# Substitutions in a minibinder against a DRTGG domain-containing protein

The target is a DRTGG domain-containing protein from a Clostridiaceae bacterium.

Target sequence: MAYQINHPLKVEEVISALSLNLITDIYDNREVSTGYCCDMLSWVISKLEATACWFTILNSLNVIAVATLSDCPMVVITECEGQIDPNVIVKAKEERVVICSTPMNSFMAACALHNLFNSSSED

Starting binder: SMIRLMERIIEIARRSPGSIRTAGAAMKTLLERLAEERGIDYSEEVEEIEEAVREGDVEEFERLIREVIEMVEEEEEEEAQ

Backbone model:
């Protein structure tokens, strides 16, 4: 069954609403219309969609390679307070991969994104 | 499909200096997935890919990936028969 949302979000909106720690640049502020939670890269590489916010506890260079191939709009490194290997950050910027971090675990982060997808626009 | 992913890996390798390392890491991960699906040992292909990446040899990198594409195409044809 396909995942249903009320409205897509921009990367900037996801970062603000979930209070994510932005590690890179937002670049093109791309559209996000789903989420994906998985930490097994050989599985992720065949499944990750170009519209998905990818939640993962992994913070290695291989995350950047998979995100680059999938062309996903953003990666959120979960259970992470922002301490990321500088080499990973450099590569992410070179490949223009949006990296954020959050202390939330992947379940809590995904639930927050789900609620945001299905919220009403209110001030 | 896996073939479309491999074609994108070739494209990534040509983007800029250093992109071959990103493409190489993606290809190694994809070969791990293919090995899991097919029960085939791709260790020789991984070694050749790693060497092309170390040398920055994008043309050899592409040639090696196209050999894997041919292997996958042959398997898909056999499954369709």
């Amino acid at each position: 069954m396909a995942y249903q949302i009320n409205h897509p979000l921009k990367v900037e909106e996801v970062i603000s609403a979930l209070s994510l720690n932005l590690i890179t640049d937002i670049y093109d502020n791309r559209e996000v219309s789903t989420g994906y939670c998985c930490d097994m890269l050989s599985w992720v590489i065949s499944k990750l969609e170009a519209t998905a916010c990818w939640f993962t506890i992994l913070n290695s260079l291989n995350v950047i390679a998979v995100a680059t191939l999938s062309d996903c709009p953003m990666v959120v490194i979960t259970e992470c307070e922002g301490q990321i290997d500088p080499n990973v950050i450099v590569k992410a910027k070179e490949e223009r991969v949006v990296i954020c971090s959050t202390p939330m675990n992947s379940f809590m982060a995904a639930c927050a994104l789900h609620n945001l997808f299905n919220s009403s626009s209110e001030d | 499909s896996m073939i479309r992913l491999m074609e994108r890996i070739i494209e990534i390798a040509r983007r800029s200096p250093g992109s071959i390392r990103t493409a190489g890491a993606a290809m190694k991960t994809l070969l791990e997935r293919l090995a899991e699906e097919r029960g085939i040992d791709y260790s020789e292909e991984v070694e050749e890919i790693e060497e092309a990446v170390r040398e920055g040899d994008v043309e050899e990198f592409e040639r090696l990936i196209r050999e894997v594409i041919e292997m996958v195409e042959e398997e898909e044809e056999e499954e369709a028969q």

None of these binders has been made or assayed; all structures and binding effects are computed predictions.

## Trial 1: A26G/L30I

In binder helix 2, A26 rests against target A65 and L69, and L30 against target I45. Under A26G/L30I, interaction with the target is predicted to be strongly disfavoured, so the starting design remains the incumbent, the best design so far. G26 only grazes the target, although I30 meets target I45 and L69, and binder L5 also reaches I45. Glycine plausibly costs both packing and helix stability, but neither substitution is tested alone.

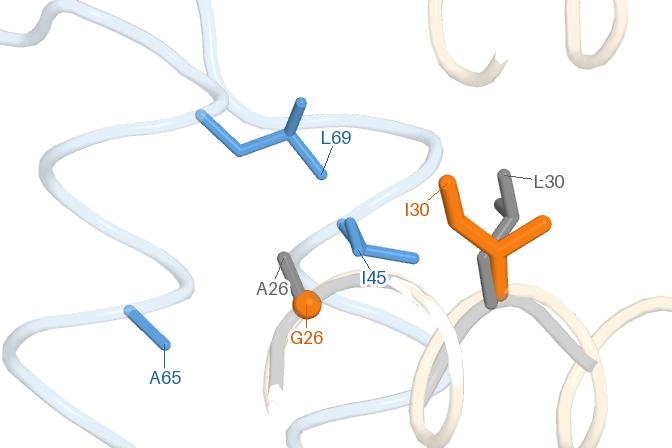
A26G/L30I beside target I45, A65 and L69, with old side chains in gray, new ones in orange and target residues in blue. Throughout, dashed lines are the polar contacts of just the one model drawn; a bond that most other predictions lack is treated as absent in the text.

## Trial 2: R8Q/T22V

Binder R8, in helix 1, hydrogen-bonds to the backbone of target L69; T22, in helix 2, contacts target A65 and T68 and hydrogen-bonds to E95. Carrying R8Q/T22V, the binder is expected to attach far less firmly. No reliable binding pose emerges. Valine lacks threonine's hydroxyl and glutamine is shorter than arginine, so both bonds may be lost.

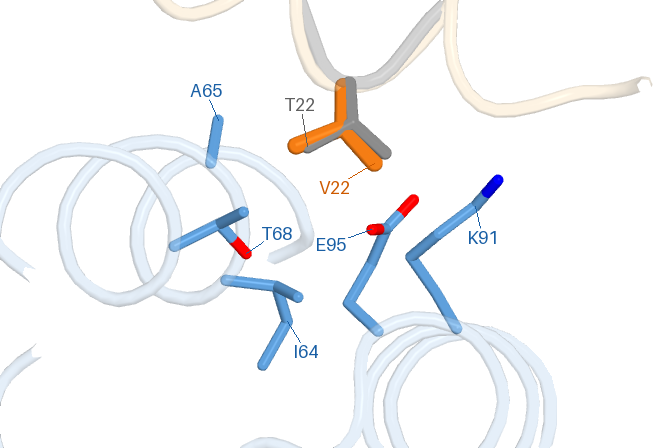
T22V, overlaid on the incumbent's pose, near target A65, T68 and E95.

## Trial 3: E76L

Binder E76, in helix 4, has no lasting contact with the target. The model suggests that E76L leaves affinity about where it was, and the incumbent stands. Leucine makes no steady contact either, consistent with a position outside the interface.

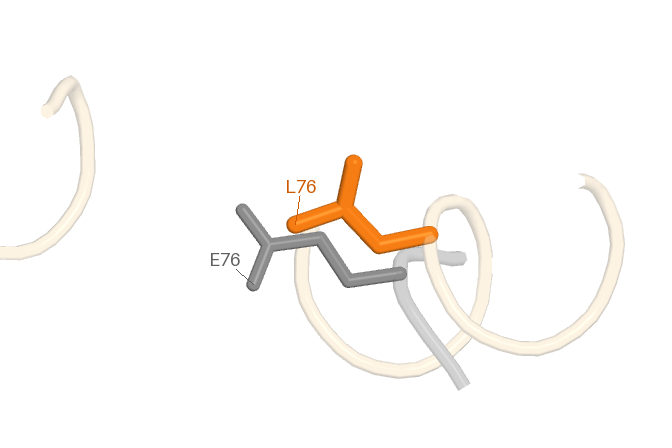
E76L, with no target residue close enough to draw.

## Trial 4: I9F/R33Y

Binder I9, in helix 1, touches target L69, while R33, in helix 2, lies against target S42 and W43. With I9F/R33Y, the binder is expected to bind much less tightly. The variant cannot be placed on the target with confidence. A rigid aromatic ring may be too bulky at either site, but the two effects are not separated.

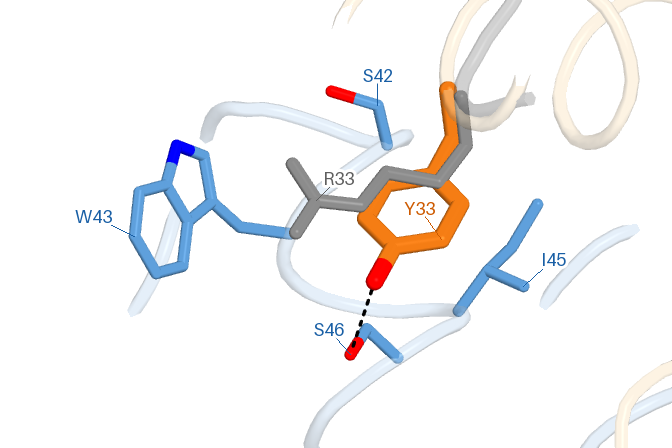
R33Y near target S42, W43, I45 and S46.

## Trial 5: E73R

Binder E73 lies in helix 4, away from the target. Carrying E73R, the binder forms a predicted interaction that roughly matches that of the incumbent, which is retained. R73 also stays clear of the target, probably explaining why charge reversal is tolerated. Binder A26 loses its contact with target A65 at no evident cost.

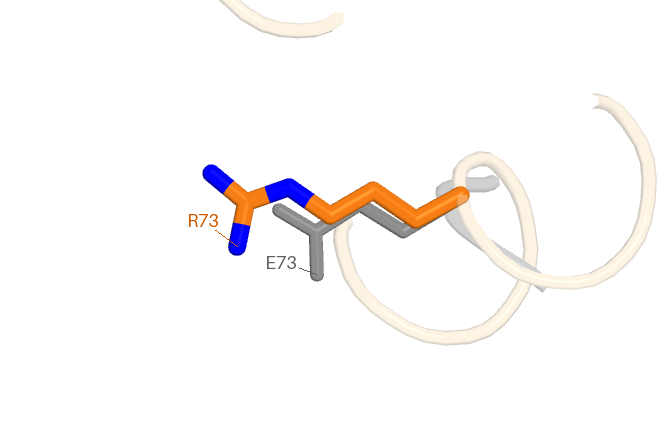
E73R, with no target residue within drawing range.

## Trial 6: M2A/A25H

Binder M2, in helix 1, brushes target S46, and A25, in helix 2, just reaches target N62 and A65. Following M2A/A25H, the target is predicted to be bound worse than by the incumbent. H25 hydrogen-bonds to target N62, but A2 has no steady contact and binder E32 no longer meets target S42. The new bond may not repay the cost of burying a polar ring, though M2A could also contribute.

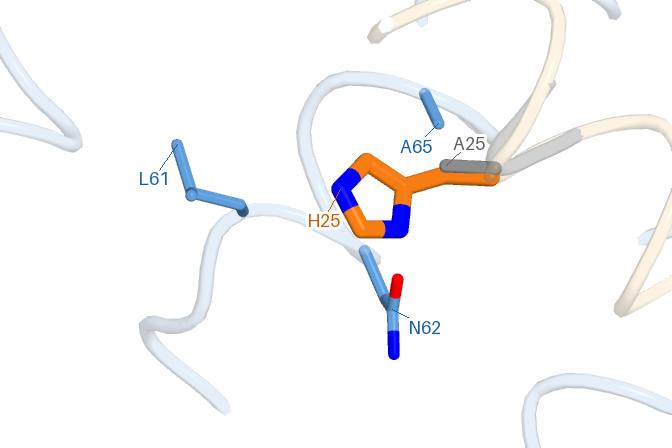
A25H near target L61, N62 and A65.

## Trial 7: R8Q

Binder R8, the hydrogen-bond partner of the target L69 backbone, now changes alone. Under R8Q, the modelled interaction is heavily disfavoured. Again no dependable pose is found, suggesting that this site needs a long, positively charged donor. R8Q is enough to account for trial 2, leaving the effect of T22V unknown.

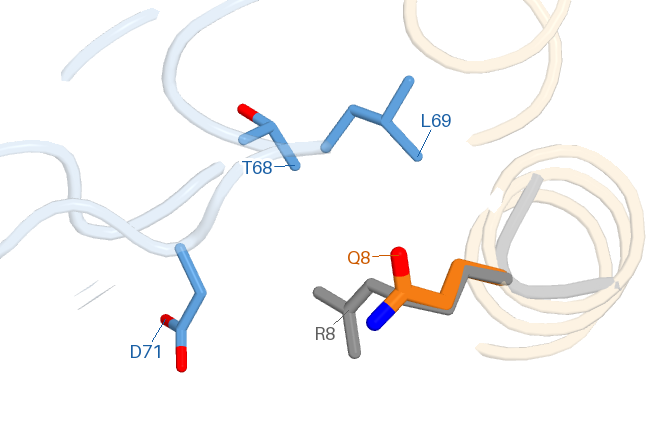
R8Q, overlaid on the incumbent's pose, near target T68, L69 and D71.

## Trial 8: T29I

Binder T29, in helix 2, sits against target L41 and I45. Carrying T29I, the binder is predicted to attach more firmly, and this variant becomes the incumbent. I29 keeps both contacts and extends to target N62. Exchanging a hydroxyl for a larger hydrocarbon group probably suits these hydrophobic neighbours and fills the space better.

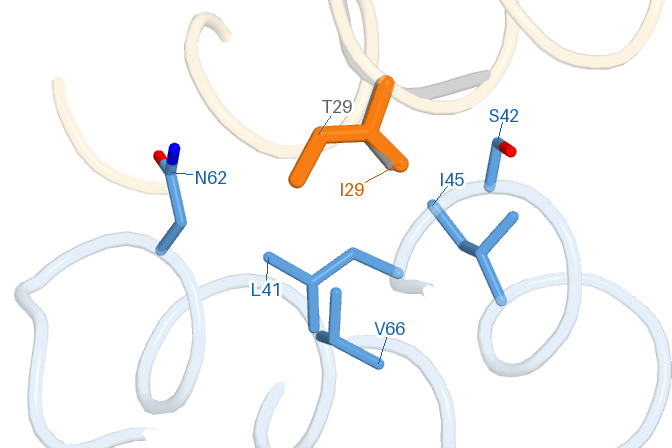
T29I among target L41, I45, N62 and V66.

## Trial 9: R15Y/L30Q

Binder R15, in helix 1, skims target T68, and L30 contacts target I45. The model suggests that R15Y/L30Q leaves affinity far lower than before. The bound arrangement is too uncertain to assign contacts. Placing polar glutamine against hydrophobic I45 is a plausible cause, although the tyrosine cannot be excluded.

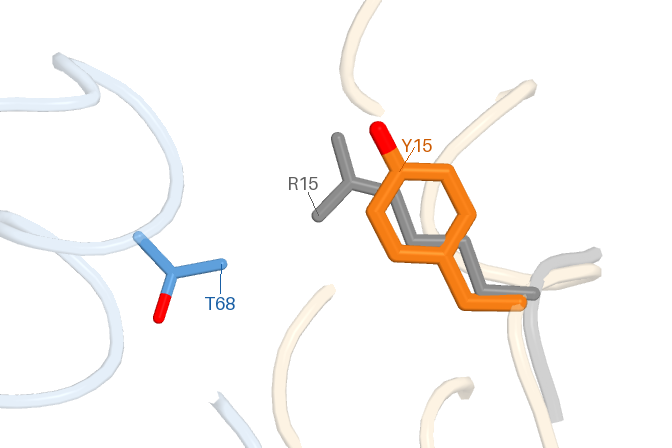
R15Y, overlaid on the incumbent's pose, near target T68.

## Trial 10: R8K/A25L

In the incumbent, R8 lies along target L69 and bonds to its backbone, while A25 makes only glancing contact with target N62 and A65. With R8K/A25L, the binder is expected to bind more tightly, and both substitutions join T29I in the incumbent. K8 preserves arginine's contacts, L25 nestles against target L61 and A65, and binder S19 gains a hydrogen bond to target E95. Leucine covering a hydrophobic surface that alanine hardly reaches is the likeliest explanation, though A25L is not isolated.

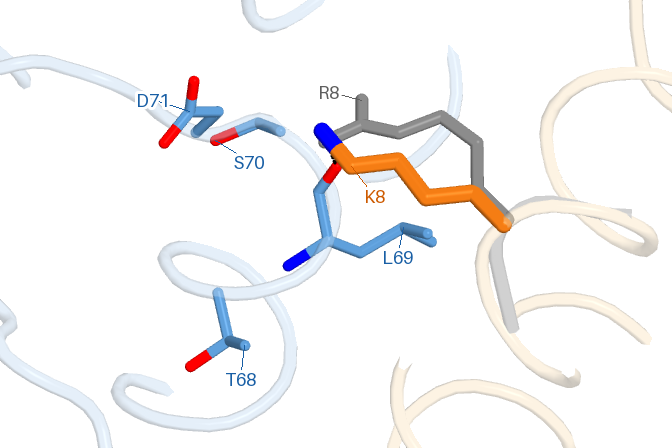
R8K near target T68, L69, S70 and D71.

## Trial 11: L5K/G18S

Binder L5, in helix 1, contacts target L69, and the backbone of G18, in helix 2, hydrogen-bonds to target K91. Carrying L5K/G18S, the binder forms a computed interaction about as strong as the incumbent's, and neither substitution is kept. K5 trades L69 for contact with target S46 and a hydrogen bond to the I45 backbone. S18 retains the K91 bond and adds one to target E94. These bonds may gain little because they replace bonds to water.

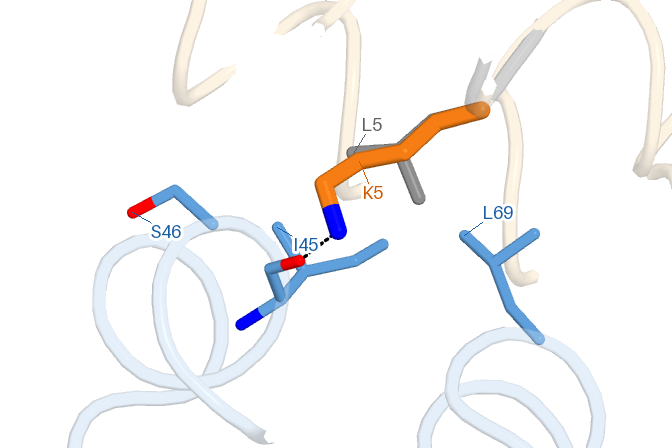
L5K near target I45, S46 and L69.

## Trial 12: L34M/E60A

Neither binder L34, in helix 2, nor E60, in helix 4, consistently touches the target. Following L34M/E60A, the target is predicted to be bound about as well as by the incumbent, which stays. The replacements also lack steady contacts, which probably explains the result.

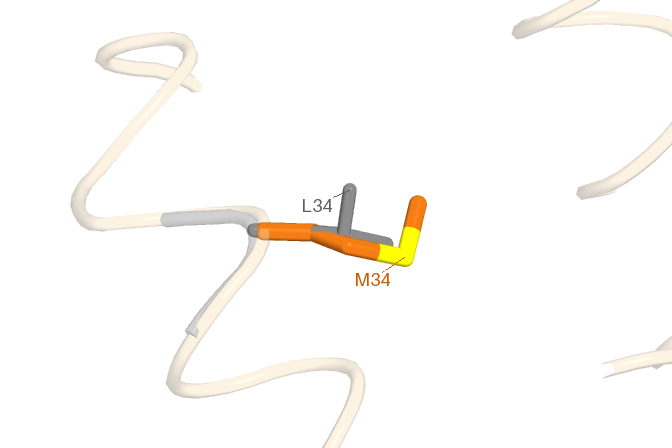
L34M, with no target residue near enough to show.

## Trial 13: G18S

Binder G18, whose backbone bonds to target K91, is now substituted alone. Under G18S, the predicted interaction is essentially unaffected, and glycine is retained. S18 keeps that bond and again reaches target E94, while binder S19 loses its bond to target E95. One polar contact may simply offset the other.

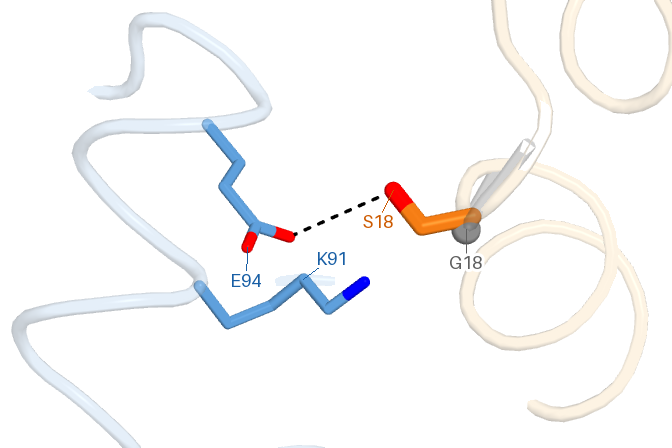
G18S near target K91 and E94.

## Trial 14: S19I/R21E

In binder helix 2, S19 hydrogen-bonds to target E95, and R21 sits near the similarly positive target K91. Carrying S19I/R21E, the binder is expected to attach much less firmly. E21 forms a salt bridge with K91, but I19 merely leans on E95. Binder G18 also loses its bond to K91, and binder A26 its contact with target A65. The helix may sit differently, sacrificing more than the salt bridge supplies; which substitution is responsible is unresolved.

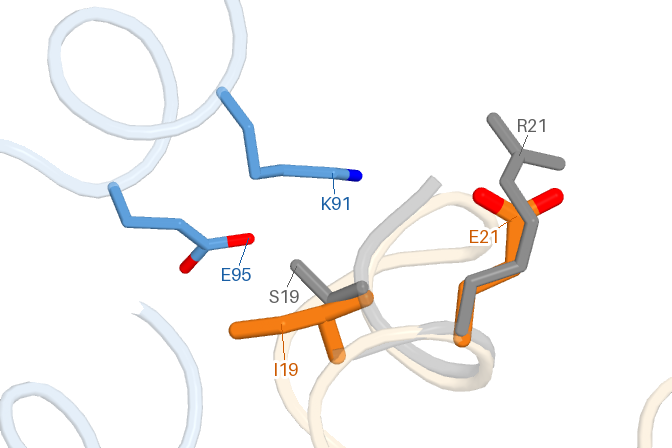
S19I/R21E near target K91 and E95.

## Trial 15: M2Y/K8R

Binder M2 lightly touches target S46, and K8 holds target L69 through packing and a bond to its backbone. The model suggests that M2Y/K8R leaves affinity roughly unchanged, so the incumbent stands. Y2 remains marginal and R8 reproduces lysine's contacts. The two basic residues appear interchangeable, indirectly supporting A25L as the source of the gain in trial 10.

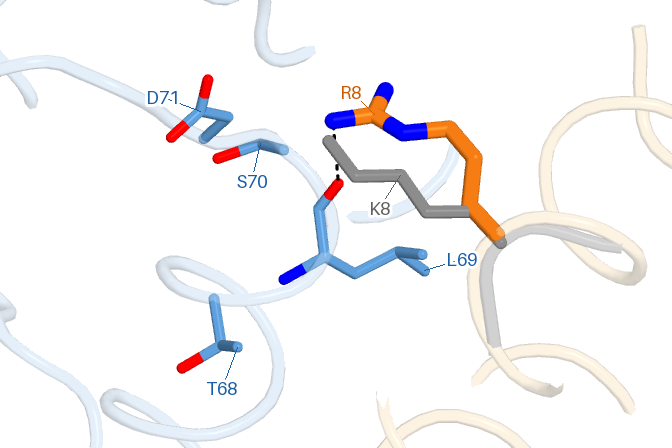
K8R near target T68, L69, S70 and D71.

## Trial 16: R33A

Binder R33 stretches across target S42, W43 and S46, close to the positive K47. With R33A, the binder is expected to bind about as tightly, and the substitution is not adopted. A33 touches only S42, so relief of charge repulsion may balance the lost packing. Removal of arginine therefore seems unlikely to explain trial 4 by itself.

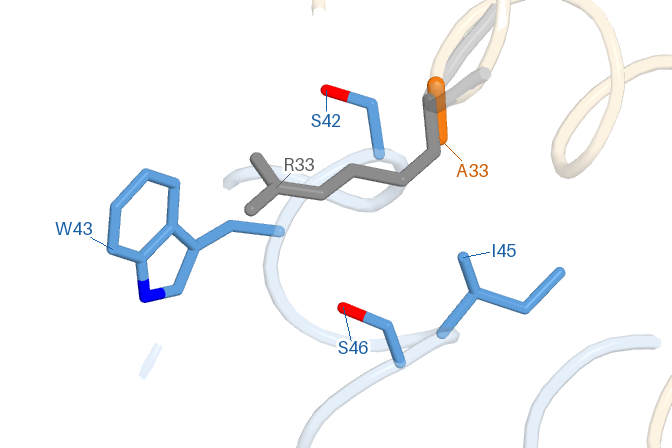
R33A near target S42, W43, I45 and S46.

## Trial 17: L5K/I49V

Binder L5 rests on target L69, whereas I49, in helix 3, has no stable target contact. Carrying L5K/I49V, the binder forms a predicted interaction on a par with that of the incumbent, which is kept. K5 bonds to the target I45 backbone and contacts S46 and L69, while V49 stays out of the interface. Lysine's hydrocarbon stem may partly stand in for leucine.

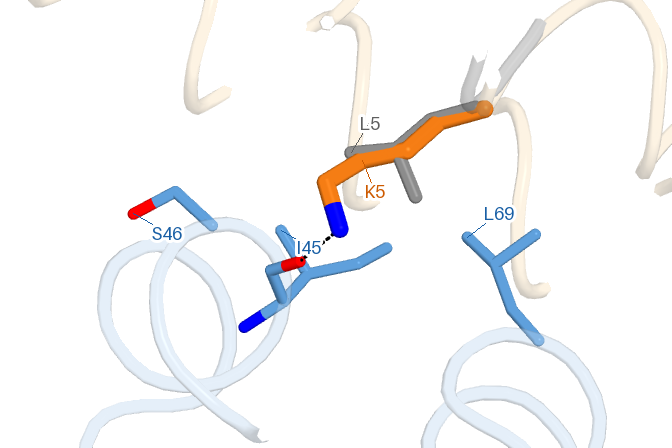
L5K beside target I45, S46 and L69.

## The resulting design: R8K/A25L/T29I

The best design comes from trial 10 and is predicted to bind far better than the starting binder, with a confidently modelled interface.

Final sequence: SMIRLMEKIIEIARRSPGSIRTAGLAMKILLERLAEERGIDYSEEVEEIEEAVREGDVEEFERLIREVIEMVEEEEEEEAQ

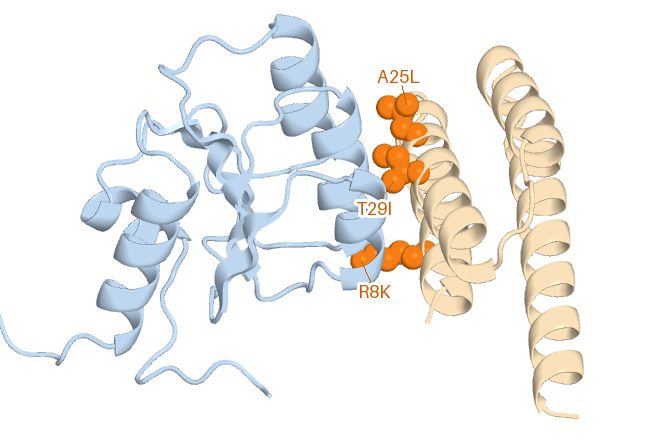
The final complex, with the target in pale blue, the binder in pale orange and the R8K/A25L/T29I side chains as orange spheres.

## What the target wants from a binder

The predictions favour hydrophobic coverage of target L41, I45, L61, A65 and L69. Binder helix 2 supplies L25, A26, I29 and L30, while helix 1 surrounds L69 with L5, I9 and I12. Larger aliphatic side chains are favoured at binder position 29 and probably 25. Position 8 appears to need lysine or arginine to bond to the target L69 backbone. Binder G18, S19 and T22 add hydrogen bonds at target K91 and E95, and binder E36 at target S42.

The predictions argue clearly against glutamine at binder position 8. Paired substitutions suggest, less certainly, avoiding glycine at 26, polar residues at 25 and 30, aromatics at 9 or 33, and S19I/R21E. Changes tried away from the interface have little computed effect, as do lysine at 5, serine at 18 and alanine at 33. An extra hydrogen bond or salt bridge does not ensure tighter predicted binding; the favoured approach is to fill out the hydrophobic contact while preserving the existing polar anchors.